The starting design is a nanobody set against a PAAR repeat-containing protein from the Burkholderia cepacia complex. Every structure and binding effect described here is computed, and none has been measured.

Target sequence: MKRPICVGDATTHGGVVKTASSTFDLDGRKVALLHDVVSCPEHGDNPIMECGEGYSEGGRKWVVHRCRTRCGSQVIASSTGMKIA

Starting nanobody: DVQLVESGGGSVQAGGSLRLSCAASGKTDDNLAMGWFRQAPGKEREGVAAGYIFGTRRYYADSVKGRFTVSLDNAENTVYLQMNSLKPEDTALYYCAASDRPFGRLLSPTFYNYWGQGTQVTVSS

This is the structural model for those sequences.
Amino acid sequence: MKRPICVGDATTHGGVVKTASSTFDLDGRKVALLHDVVSCPEHGDNPIMECGEGYSEGGRKWVVHRCRTRCGSQVIASSTGMKIA
Amino acid sequence: DVQLVESGGGSVQAGGSLRLSCAASGKTDDNLAMGWFRQAPGKEREGVAAGYIFGTRRYYADSVKGRFTVSLDNAENTVYLQMNSLKPEDTALYYCAASDRPFGRLLSPTFYNYWGQGTQVTVSS
Repeated sequence: MKRPICVGDATTHGGVVKTASSTFDLDGRKVALLHDVVSCPEHGDNPIMECGEGYSEGGRKWVVHRCRTRCGSQVIASSTGMKIA
Repeated sequence: DVQLVESGGGSVQAGGSLRLSCAASGKTDDNLAMGWFRQAPGKEREGVAAGYIFGTRRYYADSVKGRFTVSLDNAENTVYLQMNSLKPEDTALYYCAASDRPFGRLLSPTFYNYWGQGTQVTVSS
């Protein structure tokens, strides 16, 4: 199961996830959906073009770790679930 | 669909500890929350401990706070309930549950779509 992407997560091109259109809040940050926007210092703002299986909202599936953006970057999840205690 | 299988139940003296495990299988990619519920004879099913899989916050019934700890191992598709300082009042059939919903009352049984068969915990004085 791949980790969801939230607003503020980094991209492999040095950008960040700028928008998160879902109502799903994980620890104070909203989860991004397909076509939410990343910044990119090399290519400008552009949309996330891949999504994960599972959660969706209004026909848009959530974005997960390593989903690609239009400019070819990948989004990197920084969120961590509870580990075994 | 998701299948949930509990284990770790048994009999223990008051003051003892048990650790319950719940293994999830099937289409688990849809699960957003997991939790533990219990039902004693003649009582309604009540929430014990729960949380969102990818979140860090955990929710507990007042009667178990400080004694029980829920933890999730996403890599193993397993949720655990560590039960310490057990009391006779903790005697119940314990159920694992999972939900594919992003919001709801995590200690409410109506929030959950999938249920295990239950594992019996008996605490004698």

Residues are numbered sequentially along each chain, without an antibody numbering scheme. The binder sits on target loops. Its Leu32 (CDR1), Tyr52 (CDR2), Pro102 and Phe103 (both CDR3) gather around target Phe24. In CDR2, binder Phe54 rests on target Met1, Arg3, Pro4 and Trp62, while binder Thr56 hydrogen-bonds to target Asp27. This design is the initial running best, which each trial modifies and is compared with.

The first trial makes the substitutions N31Y, P102Q and F103W. Binder Asn31 grazes target Met1, Pro102 lies against target Phe24 and Tyr55, and Phe103 also leans on Phe24. Is the binder predicted to bind better or worse? Worse. No reliable pose emerges, so the new contacts are unknown. Polar glutamine may suit the aromatic patch poorly, or the larger rings may crowd it.

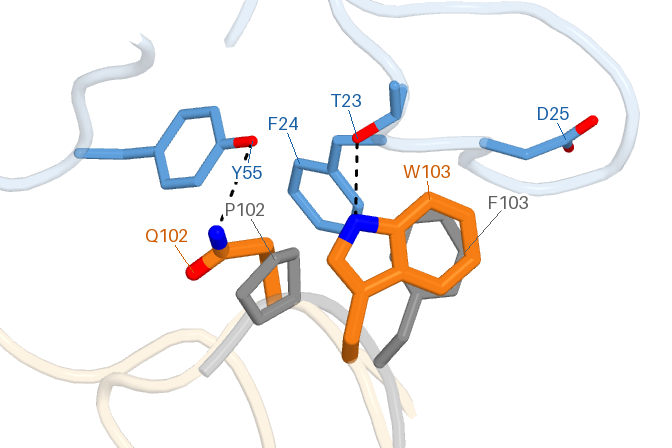
P102Q and F103W beside target Thr23, Phe24, Asp25 and Tyr55, with old side chains gray, new ones orange and target residues blue. Each close-up shows one of several predicted models, with close polar atoms joined by dashes; the description keeps to bonds found in a majority of the models.

Binder Asp29 brushes target Met1, Glu53, Gly54 and Trp62, Leu32 nestles against target Phe24, Tyr55 and Trp62, and binder Gly55 skims target Leu26 and Asp27. If you tried D29A, L32F and G55H, what modelled outcome would you anticipate? A decline, with no convincing placement. Phenylalanine and histidine both add bulk where room may be scarce.

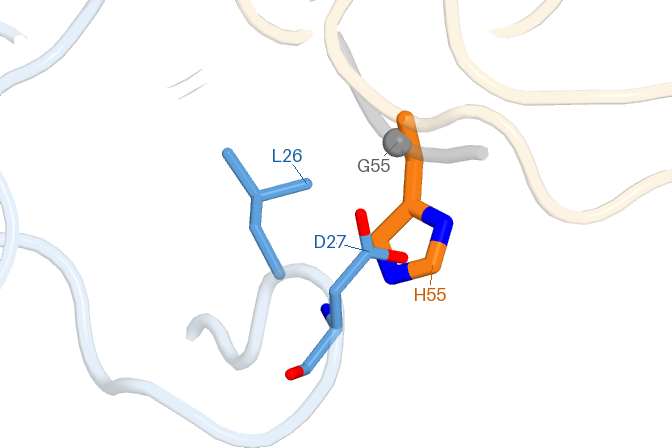
G55H near target Leu26 and Asp27, overlaid on the earlier pose.

Binder Asp30 and Asn31 lightly touch target Gly54 and Met1, respectively, and Arg58 in CDR2 has no stable partner. Would D30H, N31F and R58F be expected to help or hurt the interaction? Hurt. The pose becomes uncertain, and such faint original contacts do not explain why.

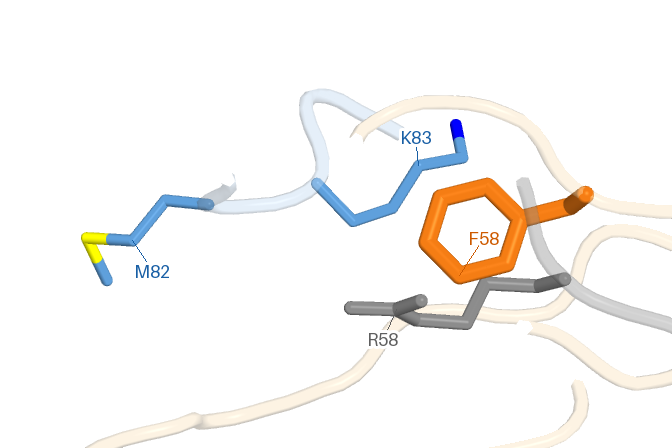
R58F beside target Met82 and Lys83.

The next trial combines T56A, P102I and F103N. Binder Thr56 holds target Asp27 through both backbone and side chain, Pro102 meets target Phe24 and Tyr55, and Phe103 meets Phe24. Is this binder predicted to be stickier? Yes, much stickier, and it becomes the running best. Ala56 keeps only the backbone hydrogen bond to Asp27, Ile102 covers the same two rings as proline did, and Asn103 trades ring packing for a hydrogen bond to the backbone of target Thr23. Plausibly, a branched hydrocarbon suits the aromatic patch and a small amide suits the backbone beside it, though the credit cannot be divided.

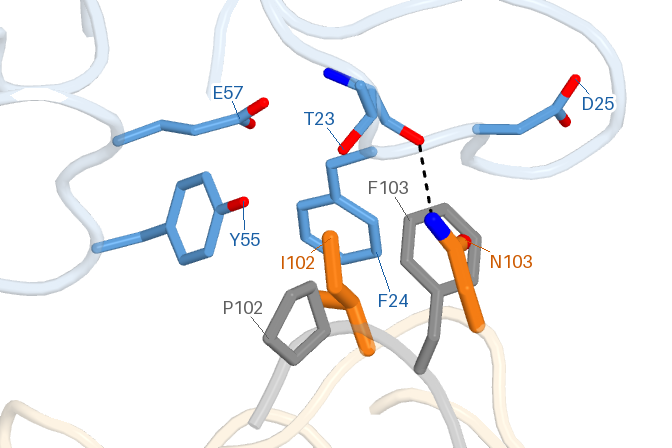
P102I and F103N with target Thr23, Phe24, Asp25, Tyr55 and Glu57.

In this new running best, binder Asp30 grazes target Gly54, and Arg58 just reaches target Gly81, Met82 and Lys83. Do D30S and R58L improve predicted recognition of the target? Yes, recognition improves, and both join the running best. Ser30 makes no lasting contact, while Leu58 settles against Met82. Binder Phe54 and Gly55 gain backbone-to-backbone hydrogen bonds with target Gly81 and Met82, respectively, and Asn103 adds a bond to the backbone of target Asp25. Leucine probably suits the greasy methionine better than charged arginine does, although Ser30 may contribute too.

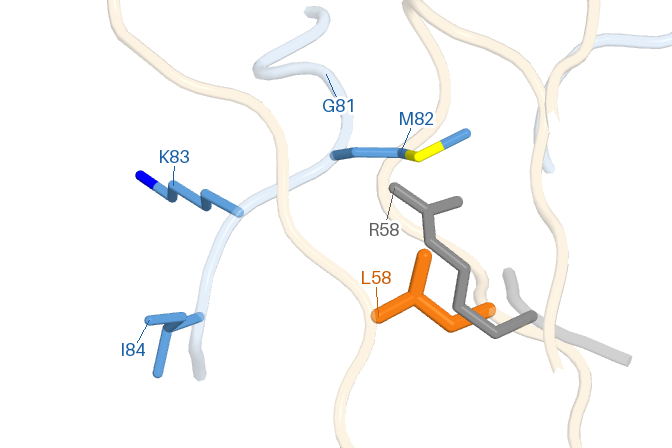
R58L alongside target Gly81, Met82, Lys83 and Ile84.

Binder Tyr52 now lies against target Phe24 and Leu26, Ala56 bonds through its backbone to target Asp27, and Ile102 covers target Phe24 and Tyr55. What is the expected affinity change for Y52R, A56T and I102P? A large decrease, with no dependable pose. Two substitutions restore starting residues, while arginine brings a charge to a hydrophobic contact, and any of them could be costly.

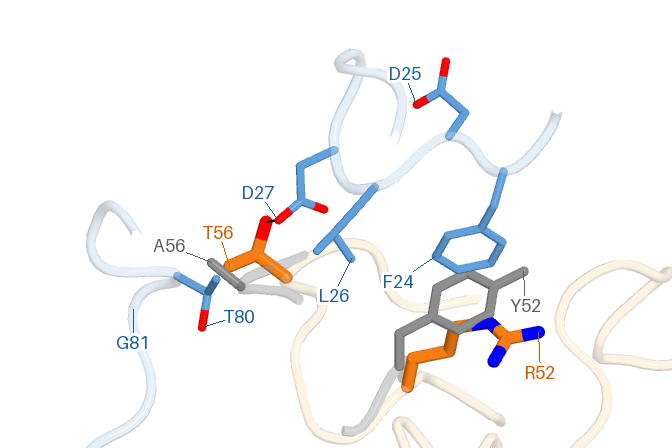
A56T and Y52R near target Phe24, Asp25, Leu26, Asp27, Thr80 and Gly81.

Binder Gly51 in CDR2 skims target Met82. Phe54 spreads across target Met1, Lys2, Arg3, Pro4 and Trp62, and bonds to the Gly81 backbone. Would modelled binding be better or worse after G51V and F54Y? Far worse, and the binder finds no clear placement. Valine may overfill the glycine's space, or tyrosine's hydroxyl may not fit where the phenyl ring sits.

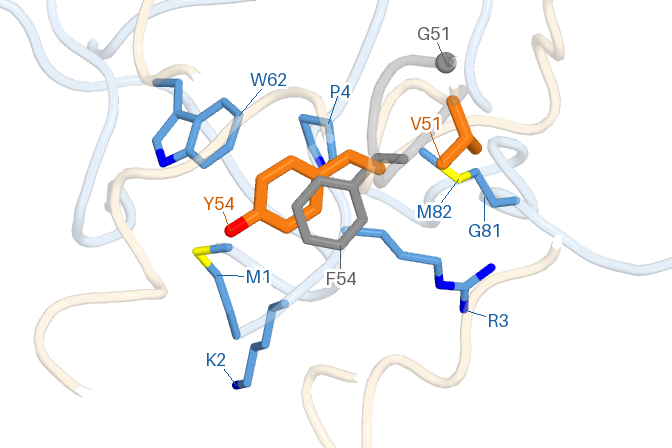
F54Y and G51V, overlaid on the earlier pose, with target Met1 to Pro4, Trp62, Gly81 and Met82.

Binder Leu32 sits among target Phe24, Tyr55 and Trp62, Gly51 is close to target Met82, and Ala56 bonds to target Asp27. If you tried L32K, G51Y and A56T, what would you expect of predicted binding? A steep decline, leaving the pose unresolved. Burying lysine's charge among the rings could be expensive, as could finding room for tyrosine.

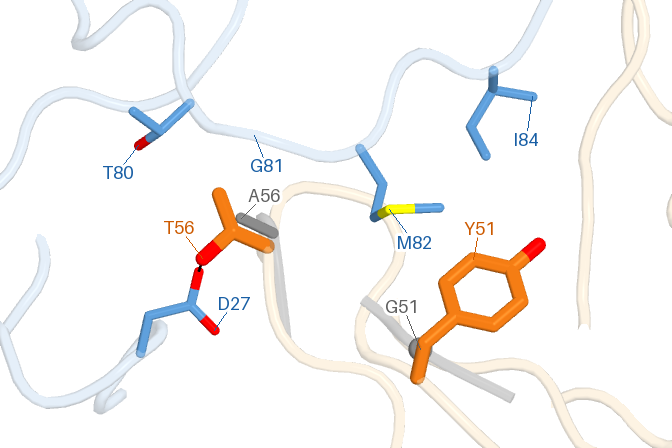
A56T and G51Y near target Asp27, Thr80, Gly81, Met82 and Ile84.

Another trial pairs G51L, at the binder glycine grazing target Met82, with Y52V, at the tyrosine resting on target Phe24 and Leu26. Should this help or hurt the computed interaction? Hurt, considerably, and no trustworthy pose remains. Both new residues are hydrophobic, so shape is the likelier problem: leucine adds bulk, and valine lacks the ring's reach.

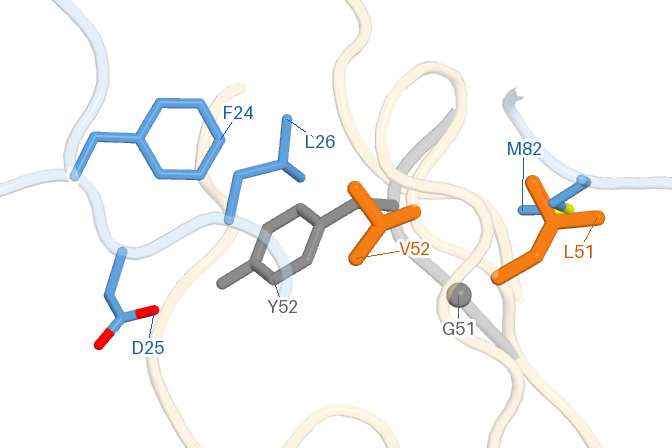
Y52V and G51L, overlaid on the earlier pose, with target Phe24, Asp25, Leu26 and Met82.

Binder Arg57 in CDR2 bonds through its backbone to target Asp27, and Asn103 bonds to the backbone of target Thr23 and Asp25. Do R57K and N103M make the modelled binder stickier? No, much less sticky. Lys57 keeps its bond, but Met103 merely brushes Thr23. Binder Ser30 gains a backbone hydrogen bond to target Tyr55, while Leu32 loses target Phe24 and Phe54 loses target Trp62. Methionine cannot replace the amide's hydrogen bonds, making it the likelier cause, though it is not tested alone.

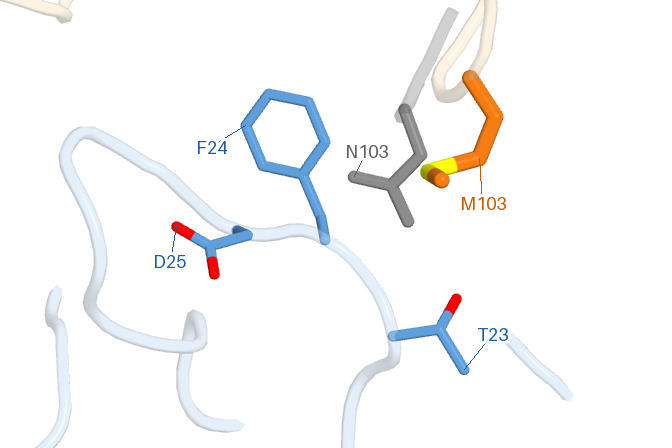
N103M beside target Thr23, Phe24 and Asp25.

Binder Tyr52 contacts target Phe24 and Leu26, binder Gly55 pairs backbones with target Met82, and Leu58 presses on that same methionine. Do Y52M, G55Y and L58M confer better predicted recognition? No, recognition worsens sharply, with no credible pose. Losing the ring at 52 may weaken packing, and adding one at 55 may force the paired backbones apart.

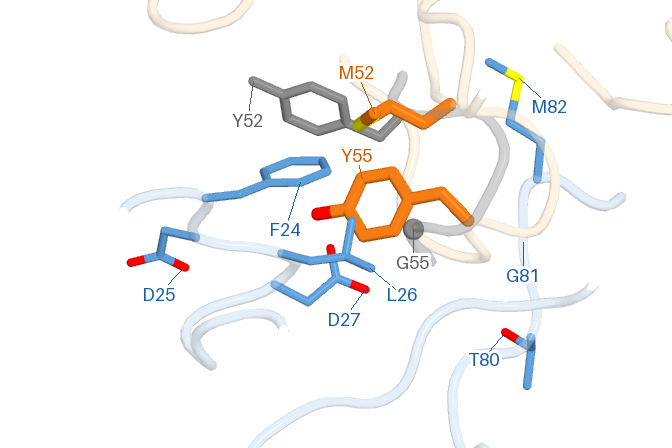
G55Y and Y52M, overlaid on the earlier pose, with target Phe24 to Asp27 and Thr80 to Met82.

Binder Asp29 lightly touches target Met1 and Gly54, Phe54 covers the target's first four residues and Trp62, and binder Gly55 bonds to target Met82. What affinity change is expected from D29W, F54L and G55W? A large decrease, and the placement is uncertain. Leucine offers less surface than phenylalanine, and tryptophan, like histidine and tyrosine before it, may be too large for position 55.

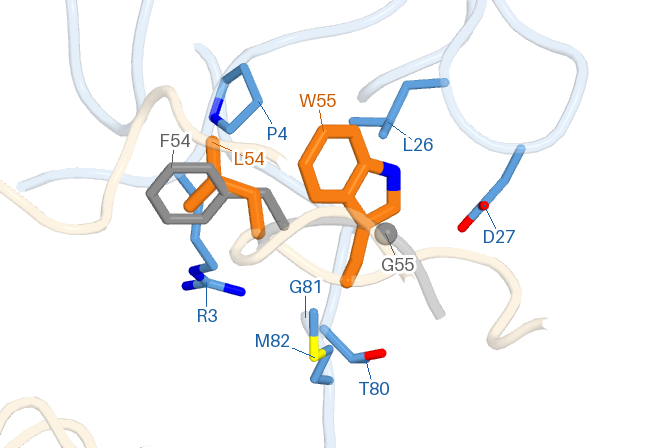
F54L and G55W, overlaid on the earlier pose, with target Arg3, Pro4, Leu26, Asp27 and Thr80 to Met82.

Binder Tyr52 rests on target Phe24 and Leu26, and Phe54 on the target's N-terminus and Trp62. Is predicted binding better or worse after Y52I and F54L? Much worse, without a settled pose. Both positions stay hydrophobic, which suggests that at least one needs the breadth of a flat ring.

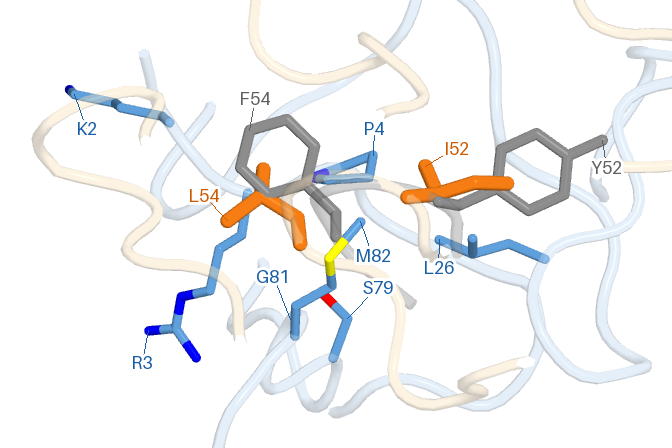
F54L and Y52I, overlaid on the earlier pose, with target Lys2, Arg3, Pro4, Leu26, Ser79, Gly81 and Met82.

Binder Thr28 in CDR1 grazes target Met1, Leu32 meets target Phe24, Tyr55 and Trp62, and Leu58 meets target Met82. If you tried T28F, L32D and L58E, what computed outcome would you anticipate? A marked decline, with no reliable placement. Two hydrophobic contacts receive carboxylates, which are probably costly to pull out of water.

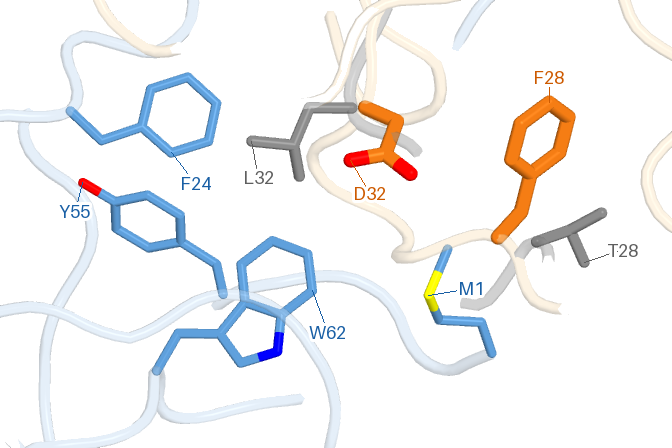
L32D and T28F, overlaid on the earlier pose, with target Met1, Phe24, Tyr55 and Trp62.

Binder Met34 in CDR1 and Gly51 both just reach target Met82, while Asn103 bonds to the backbone of target Thr23 and Asp25. Would M34G, G51E and N103Y be predicted to help or hurt? Hurt, badly, and the pose is again doubtful. Tyrosine probably cannot reproduce the amide's bonds, and the other two substitutions may disturb the nanobody's own packing.

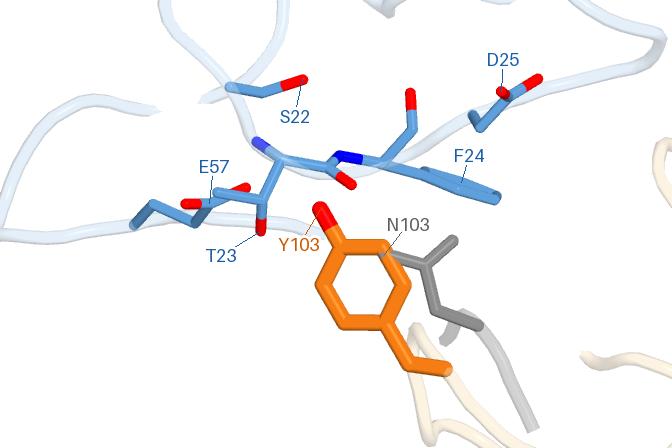
N103Y, overlaid on the earlier pose, with target Ser22 to Asp25 and Glu57.

Binder Asp29 brushes target Met1 and Gly54, Leu58 lies on target Met82, and Asn103 holds the backbone of target Thr23 and Asp25. Are D29S, L58R and N103Y expected to make the binder stickier? No, far less sticky, with no convincing pose. The variant gives up both the leucine and the amide that accompanied earlier gains, which may explain the drop.

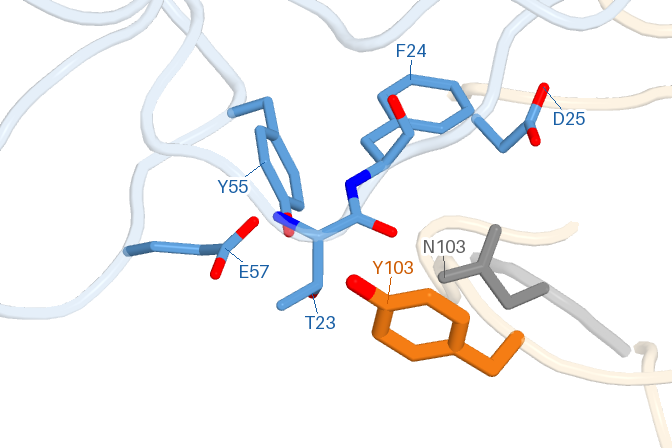
N103Y, overlaid on the earlier pose, with target Thr23, Phe24, Asp25, Tyr55 and Glu57.

The best design overall comes from the fifth trial and carries D30S, T56A, R58L, P102I and F103N. It is predicted to bind far better than the start, with moderate confidence in the modelled interface.

Final nanobody: DVQLVESGGGSVQAGGSLRLSCAASGKTDSNLAMGWFRQAPGKEREGVAAGYIFGARLYYADSVKGRFTVSLDNAENTVYLQMNSLKPEDTALYYCAASDRINGRLLSPTFYNYWGQGTQVTVSS

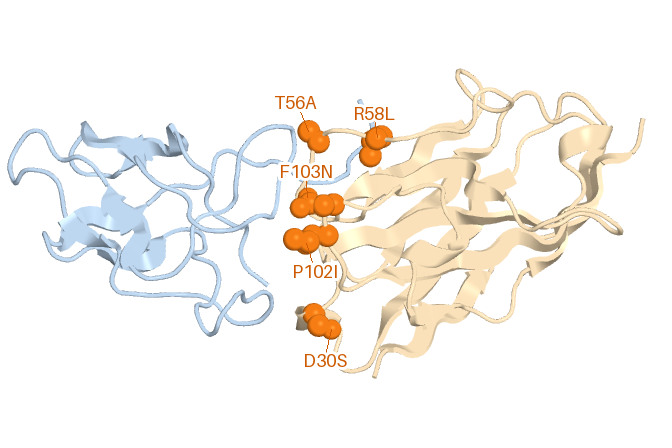
The final complex, with the target pale blue, the binder pale orange and side chains that differ from the start as orange spheres.

Since no substitution is tried alone, this target's preferences are inferences. The predictions favor aliphatic side chains against its aromatic patch: binder Leu32 on target Phe24, Tyr55 and Trp62, and Ile102 on the first two. They favor keeping binder Tyr52 on target Phe24 and Leu26, and Phe54 across the target's N-terminus and Trp62. Target Met82 is met by binder Leu58 and framework Leu72, while framework Ser71 rests on target Ile84.

The favored hydrogen bonds mostly involve backbone. Binder Ile53, Phe54 and Gly55 pair with target Gly81 and Met82, Ala56 and Arg57 hold target Asp27, and the small amide of Asn103 reaches target Thr23 and Asp25. The predictions argue against charge at binder positions 32, 52 and 58, replacing the rings at 52 and 54, enlarging the glycines at 51 and 55, and putting a bulky side chain at 103.